# Side chains at the interface of a minibinder and a thioredoxin domain-containing protein

The surface that the binder covers is mainly a leucine-rich helix at the N-terminus of the target, a thioredoxin domain-containing protein from Bacteriovoracales. Beyond the helix lie a loop, a short strand and residues from much later in the chain. The binder is a largely helical minibinder of 94 residues.

Target sequence: MYKVLIVLLLSLLTFSKELNITPSNFYLKEYNKKDTEVTLDDFKGKKVLINFWASWCVSCVEEVPELNALMTSSKAKNYHFIGLNAGDTKRKIKKFIKRRKFKYRTLIDRDRSVSKQWGVDALPVTVILDEYGKVIFQGIRPPKDLL

Starting binder sequence: NALDLAPGMRATLTPEQTAERRAKMALYLRMLDRILAELASNRARFRELRRDFFRTLRYIGRRLAPLGEAYRHFLRFRRRAEARFDRQDRRFAQ

Co-folded model of the target and the binder:
């Protein structure tokens, strides 16, 4: 009997009419880059993996090795890899990157406005956009392999 | 390039879509309650259900868009299901 429930859960993928939408654009400063603002348009032409994280997030710490490993995939050259920090000061970002050896370029969402606009209420979240800026993946954990 | 889309282009659910999703998730939680009651004395089947249920939710969650209401509804559903399984686990431990 519970197998019917498991099959019915898969119908939640039909919420999927949102899977092919373009997220809100943003303008964020890049960590450790003077006077540089990054927009979503800057990533067009390649897929982009965006990881939402914060220094206080234990699960974010735990997934750093997994996130770094994705950069070594044979498909990685077709990707931009971006960390989007939700609410930390530059000092906290620097400490996290150095201590945890996080290799991603990091954008600063100091007031969390971009996280809010994208509906990211809890951390971590991983999002993948295709070459046209359309969402093709999102989840609480990164994918095992690049798409 | 139309990245600055109108709010409706950001997968904002209509009131009708919201109601339909809430009703579907409520139905699935009621079905879960019935199945858990049937498994009240069968810990092995309960553990099997828990494993399959959350494996399926991980699969779904990796494929849902990160946009607003749809993903938030899914996370709320997951939390409510987790609470039900945790309560039954505590009952087996007593």
């Amino acid at each position: 009997m519970y197998k019917v429930l498991i099959v019915l859960l898969l119908s939640l993928l039909t919420f999927s009419k949102e899977l092919n939408i373009t997220p809100s654009n943003f303008y964020l400063k890049e960590y450790n880059k003077k006077d540089t603002e990054v927009t979503l348009d800057d990533f067009k032409g390649k897929k982009v993996l965006i990881n939402f994280w914060a220094s206080w997030c234990v699960s974010c710490v735990e997934e750093v090795p997994e996130l770094n490993a994705l950069m070594t995939s044979s498909k990685a050259k077709n990707y931009h890899f971006i960390g989007l920090n939700a609410g930390d000061t530059k000092r906290k970002i620097k400490k996290f990157i150095k201590r945890r050896k996080f290799k991603y370029r990091t954008l600063i969402d100091r007031d969390r406005s971009v996280s809010k606009q994208w509906g990211v209420d809890a951390l971590p979240v991983t999002v993948i956009l295709d070459e046209y800026g359309k969402v093709i993946f999102q989840g609480i954990r990164p994918p095992k392999d690049l798409l | 390039n139309a990245l600055d889309l109108a709010p409706g282009m950001r997968a904002t659910l209509t009131p009708e879509q919201t109601a339909e999703r809430r009703a579907k998730m409520a139905l699935y939680l009621r079905m879960l309650d019935r199945i858990l009651a049937e498994l009240a004395s069968n810990r092995a089947r309960f553990r099997e259900l828990r494993r399959d249920f959350f494996r399926t939710l991980r699969y779904i969650g990796r494929r849902l868009a990160p946009l607003g209401e749809a993903y938030r509804h899914f996370l709320r559903f997951r939390r409510r299901a987790e609470a039900r399984f945790d309560r039954q686990d505590r009952r087996f431990a007593q």

All structures and outcomes are computed rather than measured, with each effect inferred by comparing modelled interfaces. Mutations are always in the binder, and each variant is built on and compared with the best design so far.

## The binder's N-terminal segment and neighbouring helices

The first variant has proline in place of Ala6 and aspartate in place of Arg58, neither original residue having a steady target contact. The pair is predicted to be helpful and is carried forward. Pro6 rests against the target's Trp118 and Gly119, while Asp58 makes no lasting contact. A rigid ring beside an aromatic side chain is a plausible source of the gain, though neither mutation is tested alone.

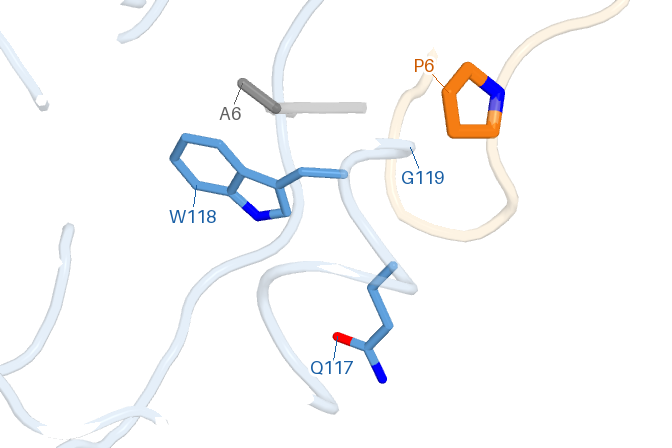
Proline (orange) in place of Ala6 (gray), with the target's Gln117, Trp118 and Gly119 (blue). Here and below, any dashes link polar atoms that lie close in one sampled model; the description keeps to bonds found in a majority of the models.

Next, isoleucine stands in place of both Thr12, which pairs with the target's Asn20 through the backbone and touches its Thr22, and Leu32, which meets the target's Leu5. This is predicted to be very harmful. No reliable bound arrangement emerges, so the cause cannot be traced to either site.

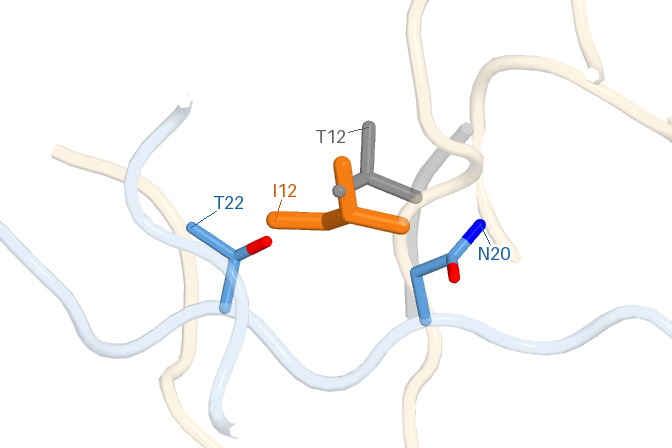
Isoleucine in place of Thr12, with the target's Asn20 and Thr22.

Glutamine in place of Pro6, the neighbour of the target's Trp118 and Gly119, comes with tyrosine in place of Gln17, which hydrogen-bonds to the target's Asn20. The result is predicted to be harmful. Gln6 lies against the target's Gln138, and Tyr17 against its Phe15 and Glu18. Binder Met9 also loses the target's Trp118, so a looser hold on that ring may be responsible.

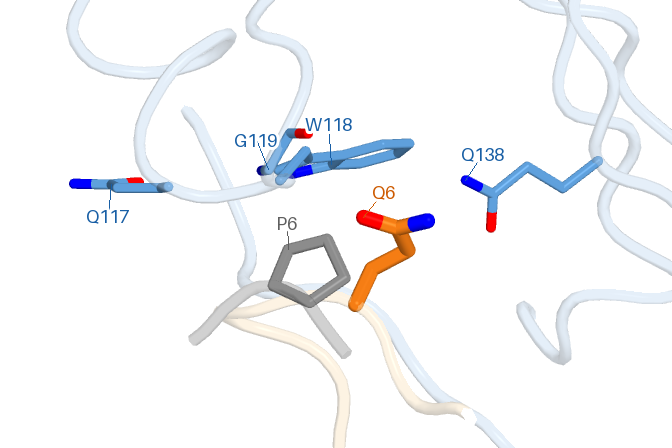
Glutamine in place of Pro6, with the target's Gln117, Trp118, Gly119 and Gln138.

Binder Arg10 makes a backbone hydrogen bond with the target's Thr22, and binder Thr56 contacts the target's Ile6 and Leu9. Histidine in place of Arg10 with leucine in place of Thr56 is predicted to be strongly harmful. The complex is too uncertain to show why.

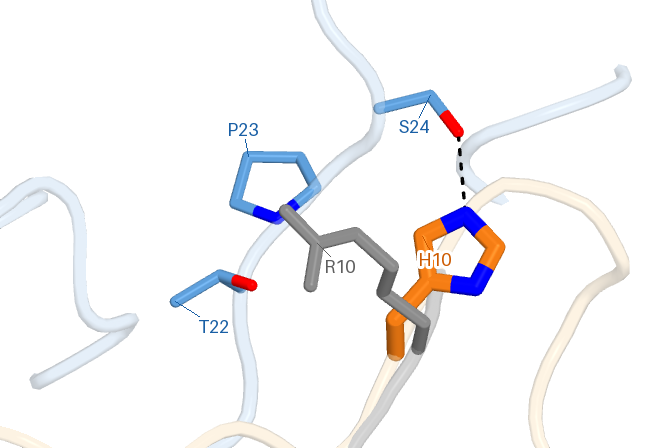
Histidine in place of Arg10, with the target's Thr22, Pro23 and Ser24.

Alanine in place of Pro15, which touches the target's Tyr132, is combined with glutamate in place of Gln17, the partner of the target's Asn20. The combination is predicted to be harmful, and its placement is unreliable. Repulsion from the target's Glu18 is conceivable but remains conjecture.

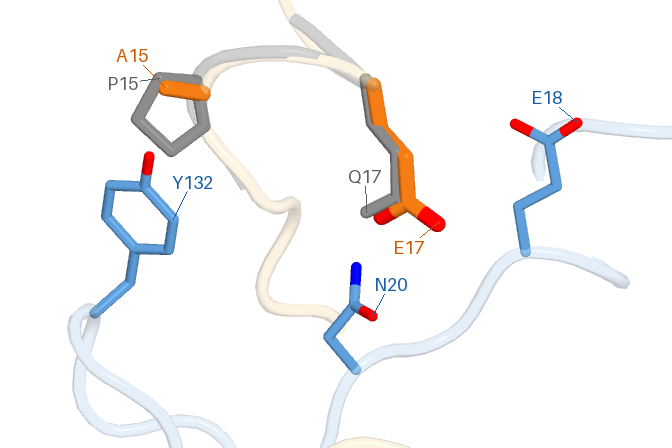
Glutamate in place of Gln17 and alanine in place of Pro15, with the target's Glu18, Asn20 and Tyr132.

Another variant has aspartate in place of Arg10, opposite the target's Thr22, and valine in place of Ile35, which covers the target's Tyr2 and Leu5. It is predicted to be harmful, again without a trustworthy complex. The charge reversal and the shorter hydrophobic side chain could each contribute.

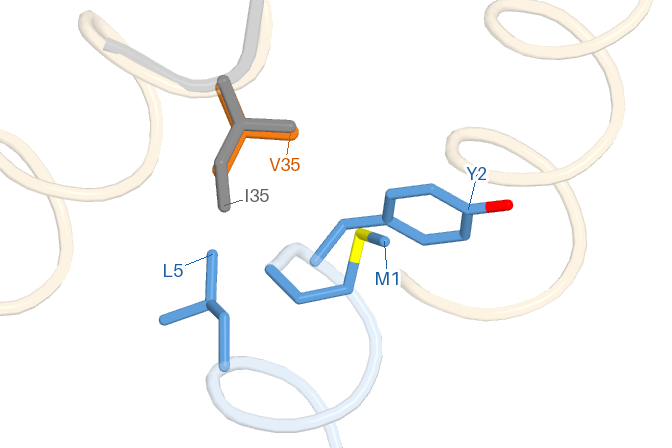
Valine in place of Ile35, with the target's Met1, Tyr2 and Leu5.

## The target's helix and the loop that follows it

Arg21, in the binder's first helix, lies against the target's Phe15, hydrogen-bonds to its backbone and forms a salt bridge with the target's Glu18. Leucine in place of Arg21 is paired with glutamate in place of Arg80, which has no steady target contact. These mutations are predicted to be very helpful and join the best design so far.

Leu21 meets the target's Leu12, binder Leu13 gains the target's Phe15, and binder Gly8 gains a hydrogen bond to the target's Gln117. Glu80 stays clear of the target. Extending the hydrophobic surface probably outweighs the lost salt bridge, although the two mutations are not separated.

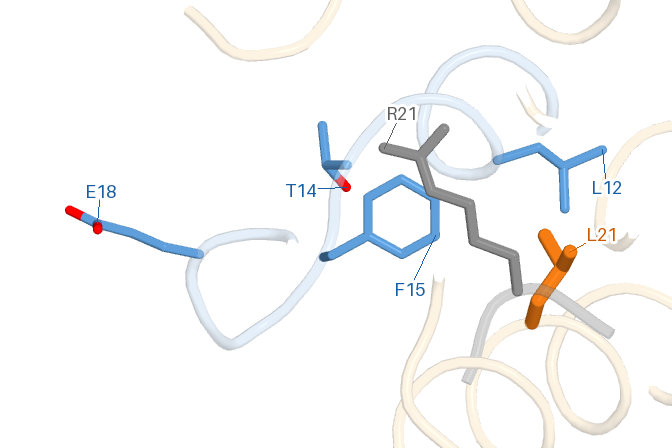
Leucine in place of Arg21, with the target's Leu12, Thr14, Phe15 and Glu18.

In the second helix, binder Phe53 covers the target's Leu5, Ile6 and Leu9, and binder Ile60 its Leu9, Leu10, Leu12 and Leu13. Valine in place of Phe53 with leucine in place of Ile60 is predicted to be harmless, but offers no gain and is not retained. Val53 only grazes its partners, while Leu60 keeps all but Leu12. The remaining hydrophobic surface is apparently sufficient.

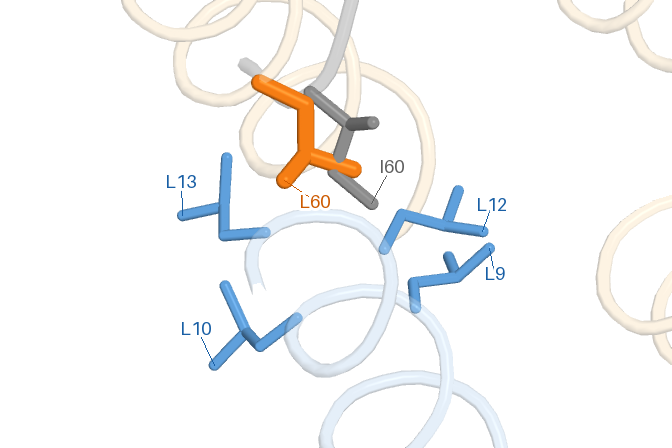
Leucine in place of Ile60, with the target's Leu9, Leu10, Leu12 and Leu13.

Asparagine in place of Met9, which touches the target's Ile21, Pro23 and Trp118, accompanies methionine in place of Thr56, beside the target's Ile6 and Leu9. The effect is predicted to be severely harmful. Met56 adds the target's Leu10, but the binder shifts, Asn9 holds no steady contact and binder Pro6 leaves the target's Trp118. A short polar side chain probably suits this nonpolar patch poorly.

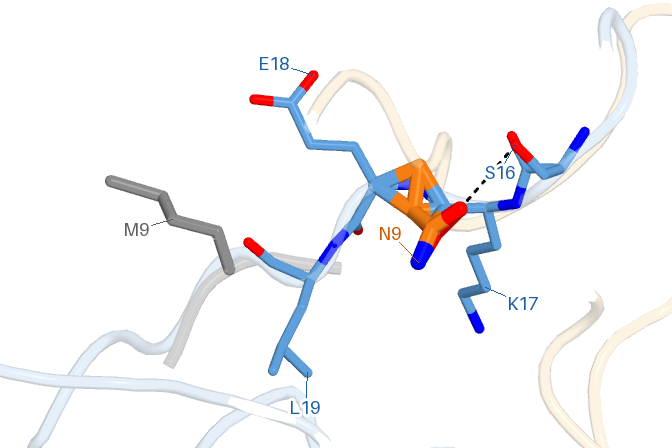
Asparagine in place of Met9, with the target's Ser16, Lys17, Glu18 and Leu19.

Binder Tyr28 spans the target's Leu5, Leu8, Leu9 and Leu12 and hydrogen-bonds to its Ser11 and Leu8 backbone, while binder Arg63 touches the target's Leu13. Asparagine in place of Tyr28 with valine in place of Arg63 is predicted to be harmless, leaving the best design so far unchanged. Asn28 contacts the target's Leu8 and Leu9 and hydrogen-bonds to their backbones, and Val63 still reaches its Leu13. A new contact from binder Leu27 to the target's Leu8 may help offset the missing ring.

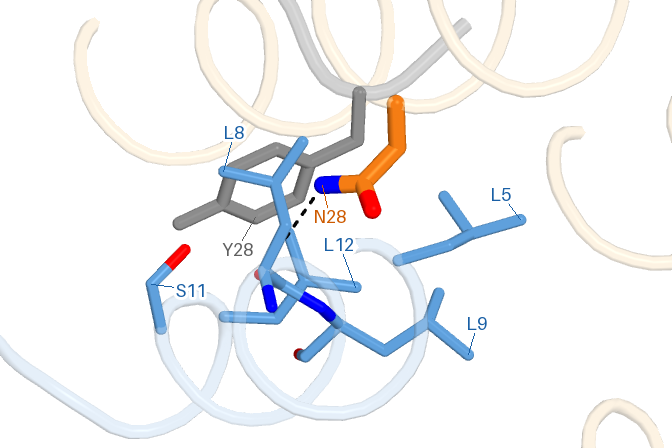
Asparagine in place of Tyr28, with the target's Leu5, Leu8, Leu9, Ser11 and Leu12.

Glutamate in place of Pro6, by the target's Trp118 and Gly119, is tried with serine in place of Leu49, by the target's Tyr2. This variant is predicted to be highly harmful. Position 49 keeps Tyr2 and adds a hydrogen bond to it, but Glu6 finds no steady partner and the binder moves. As with glutamine, losing the proline may loosen the N-terminal segment.

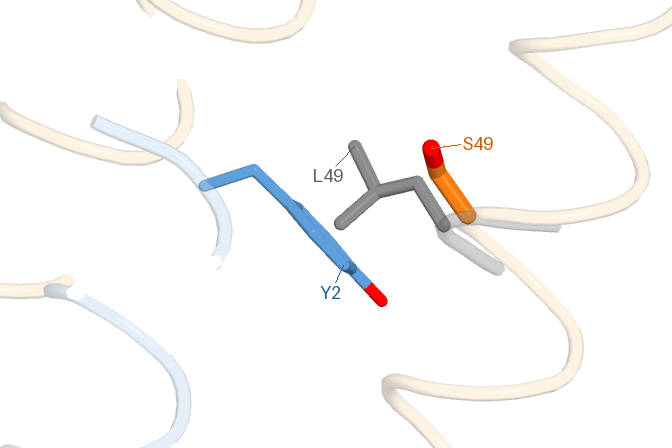
Serine in place of Leu49, with the target's Tyr2.

Binder Gln17 now hydrogen-bonds to the backbone of the target's Lys17 and Glu18, and binder Glu20 to the target's Ser16. Leucine in place of Gln17 with arginine in place of Glu20 is predicted to be harmful. Leu17 touches the target's Phe15 and Glu18, and Arg20 forms a salt bridge with Glu18. These contacts seem a poor exchange for hydrogen bonds to the loop's backbone.

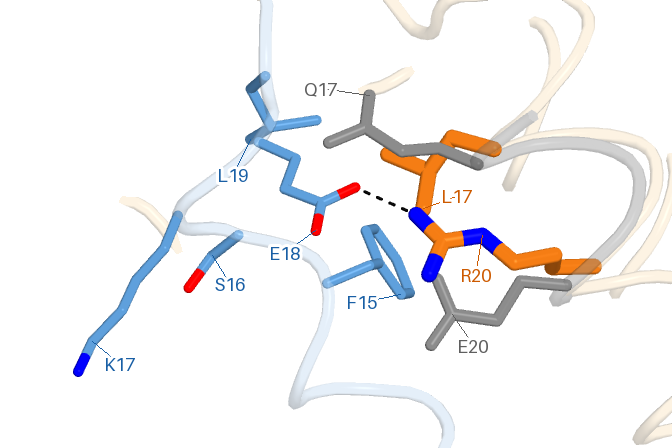
Leucine in place of Gln17 and arginine in place of Glu20, with the target's loop from Phe15 to Leu19.

## The strand pairing and the binder's second helix

Threonine in place of Arg10, paired with the target's Thr22, comes with phenylalanine in place of Glu48, which only brushes the target's Tyr2. Together they are predicted to be harmful. Thr10 preserves the pairing and adds a hydrogen bond, and Phe48 remains marginal. These local contacts do not explain the decline, though binder Ala2 and Ala11 both lose the target's Leu19.

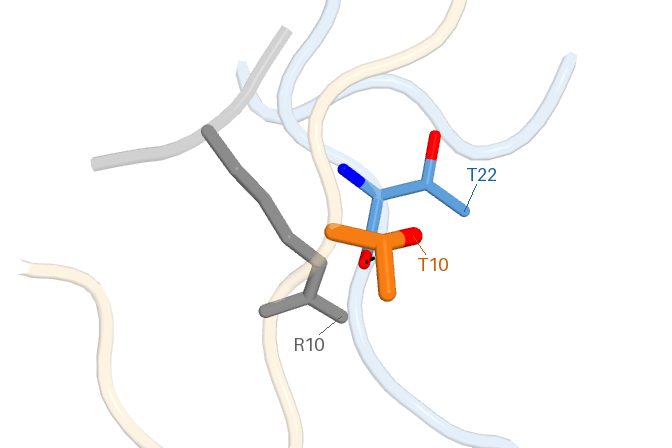
Threonine in place of Arg10, with the target's Thr22.

Binder Asp52 hydrogen-bonds to the target's Tyr2 and touches its Ile6, next to binder Thr56 on the target's Ile6 and Leu9. Leucine in place of Asp52 with valine in place of Thr56 is predicted to be very harmful. Leu52 loses the hydrogen bond and scarcely reaches either partner, while Val56 trades the target's Ile6 for Leu10. Small polar residues may fit here better than the oily surface suggests.

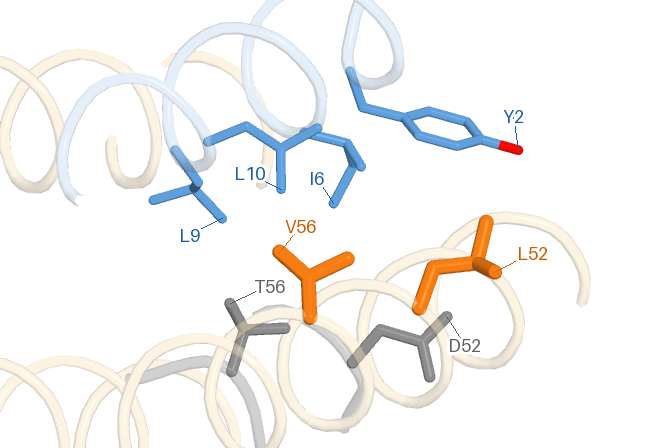
Valine in place of Thr56 and leucine in place of Asp52, with the target's Tyr2, Ile6, Leu9 and Leu10.

Valine in place of Leu5, which rests on the target's Ile21, is combined with leucine in place of Phe53, over the target's Leu5, Ile6 and Leu9. The prediction is strongly harmful. Val5 has no steady contact, and Leu53 keeps only the target's Ile6 and Leu9. Since a smaller residue at position 53 is tolerated in another variant, lost reach at position 5 is the likelier cause.

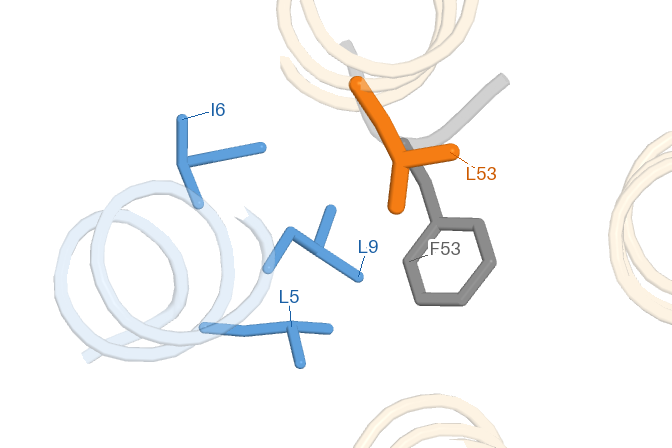
Leucine in place of Phe53, with the target's Leu5, Ile6 and Leu9.

Binder Gly8 makes backbone hydrogen bonds with the target's Ser24 and Gln117, and binder Ile60 sits among the target's leucines. Leucine in place of Gly8 with phenylalanine in place of Ile60 is predicted to be severely harmful. No dependable complex results, so crowding at either site is only a possibility.

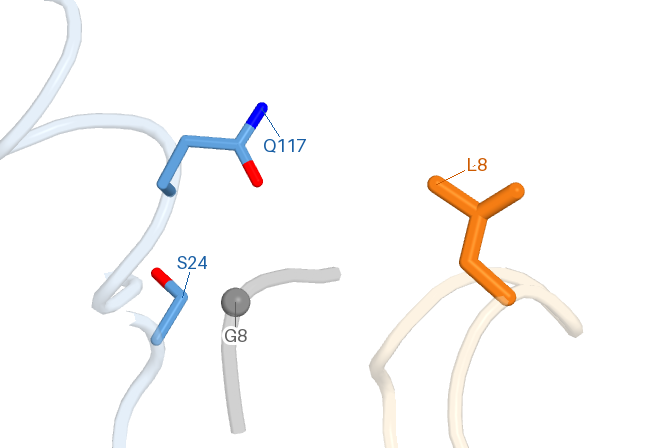
Leucine in place of Gly8, with the target's Ser24 and Gln117.

Valine in place of Ala11, which touches the target's Leu19, joins methionine in place of Leu13, which touches its Phe15. The pair is predicted to be harmful. Met13 retains Phe15, but Val11 gives up Leu19 and only skims the target's Asn20 and Ile21. Hydrogen bonds from binder Gln17 and Glu20 to the loop also disappear, suggesting that the fit there is disturbed.

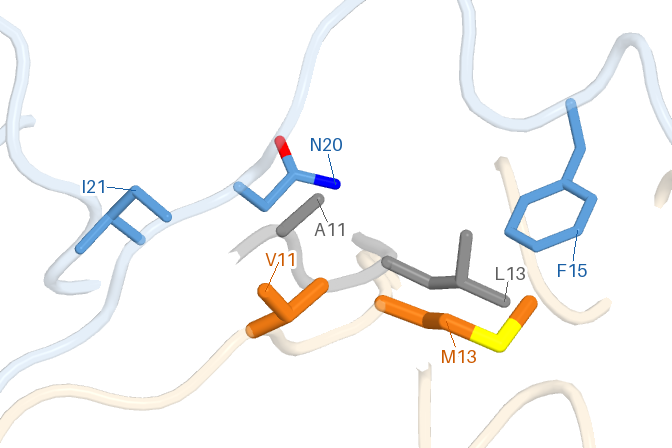
Valine in place of Ala11 and methionine in place of Leu13, with the target's Phe15, Asn20 and Ile21.

Valine in place of Met9, against the target's Ile21, Pro23 and Trp118, is tested with isoleucine in place of Phe53, against its Leu5, Ile6 and Leu9. This is predicted to be very harmful, and the binder cannot be placed with confidence. Taken with the asparagine variant, it suggests that position 9 needs length as well as hydrophobicity.

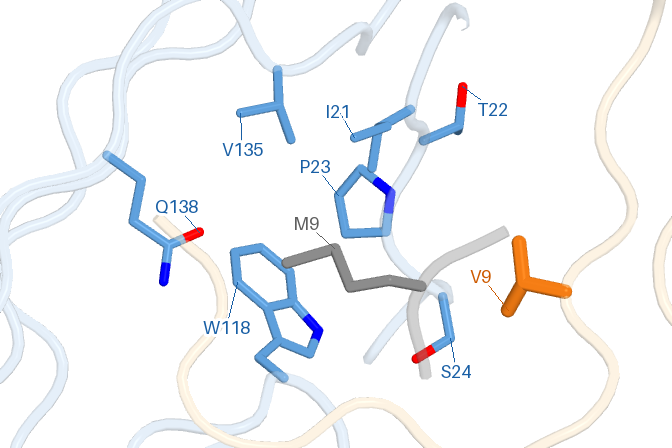
Valine in place of Met9, with target residues including Ile21, Pro23 and Trp118.

## What the target wants from a binder

The best design overall carries proline in place of Ala6, leucine in place of Arg21, aspartate in place of Arg58 and glutamate in place of Arg80. Its interface is modelled with confidence, and it is predicted to be a large improvement on the start.

Final binder sequence: NALDLPPGMRATLTPEQTAELRAKMALYLRMLDRILAELASNRARFRELRRDFFRTLDYIGRRLAPLGEAYRHFLRFRREAEARFDRQDRRFAQ

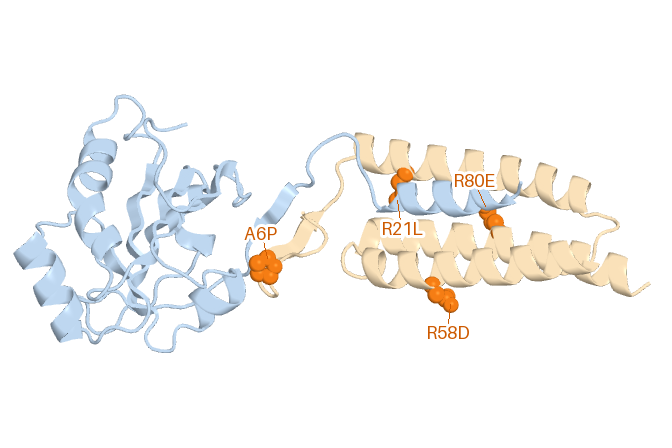
The final complex, with the target in pale blue, the binder in pale orange and the mutated side chains as orange spheres.

Because the mutations come in pairs, preferences at single positions are inferences. The predictions favor a hydrophobic cradle for the target's helix, including binder Leu21, Leu32, Ile35, Leu49 and an aliphatic residue at position 60, with small polar Asp52 and Thr56 alongside. Binder positions 28, 53 and 63 accept certain smaller residues without gain.

They also favor an N-terminal segment whose backbone pairs with the target's strand, with binder Arg10 and Thr12 retained and Gly8 and Ala11 kept small. Binder Leu5 covers the target's Ile21, Pro6 and the long, nonpolar Met9 meet its Trp118, and polar Gln17 and Glu20 hydrogen-bond to its loop.

The changes to avoid, on these predictions, are shortening binder positions 5 or 9, making position 6 polar, making positions 52 and 56 hydrophobic, and trading hydrogen bonds to the target's loop for a salt bridge or extra hydrophobic contact.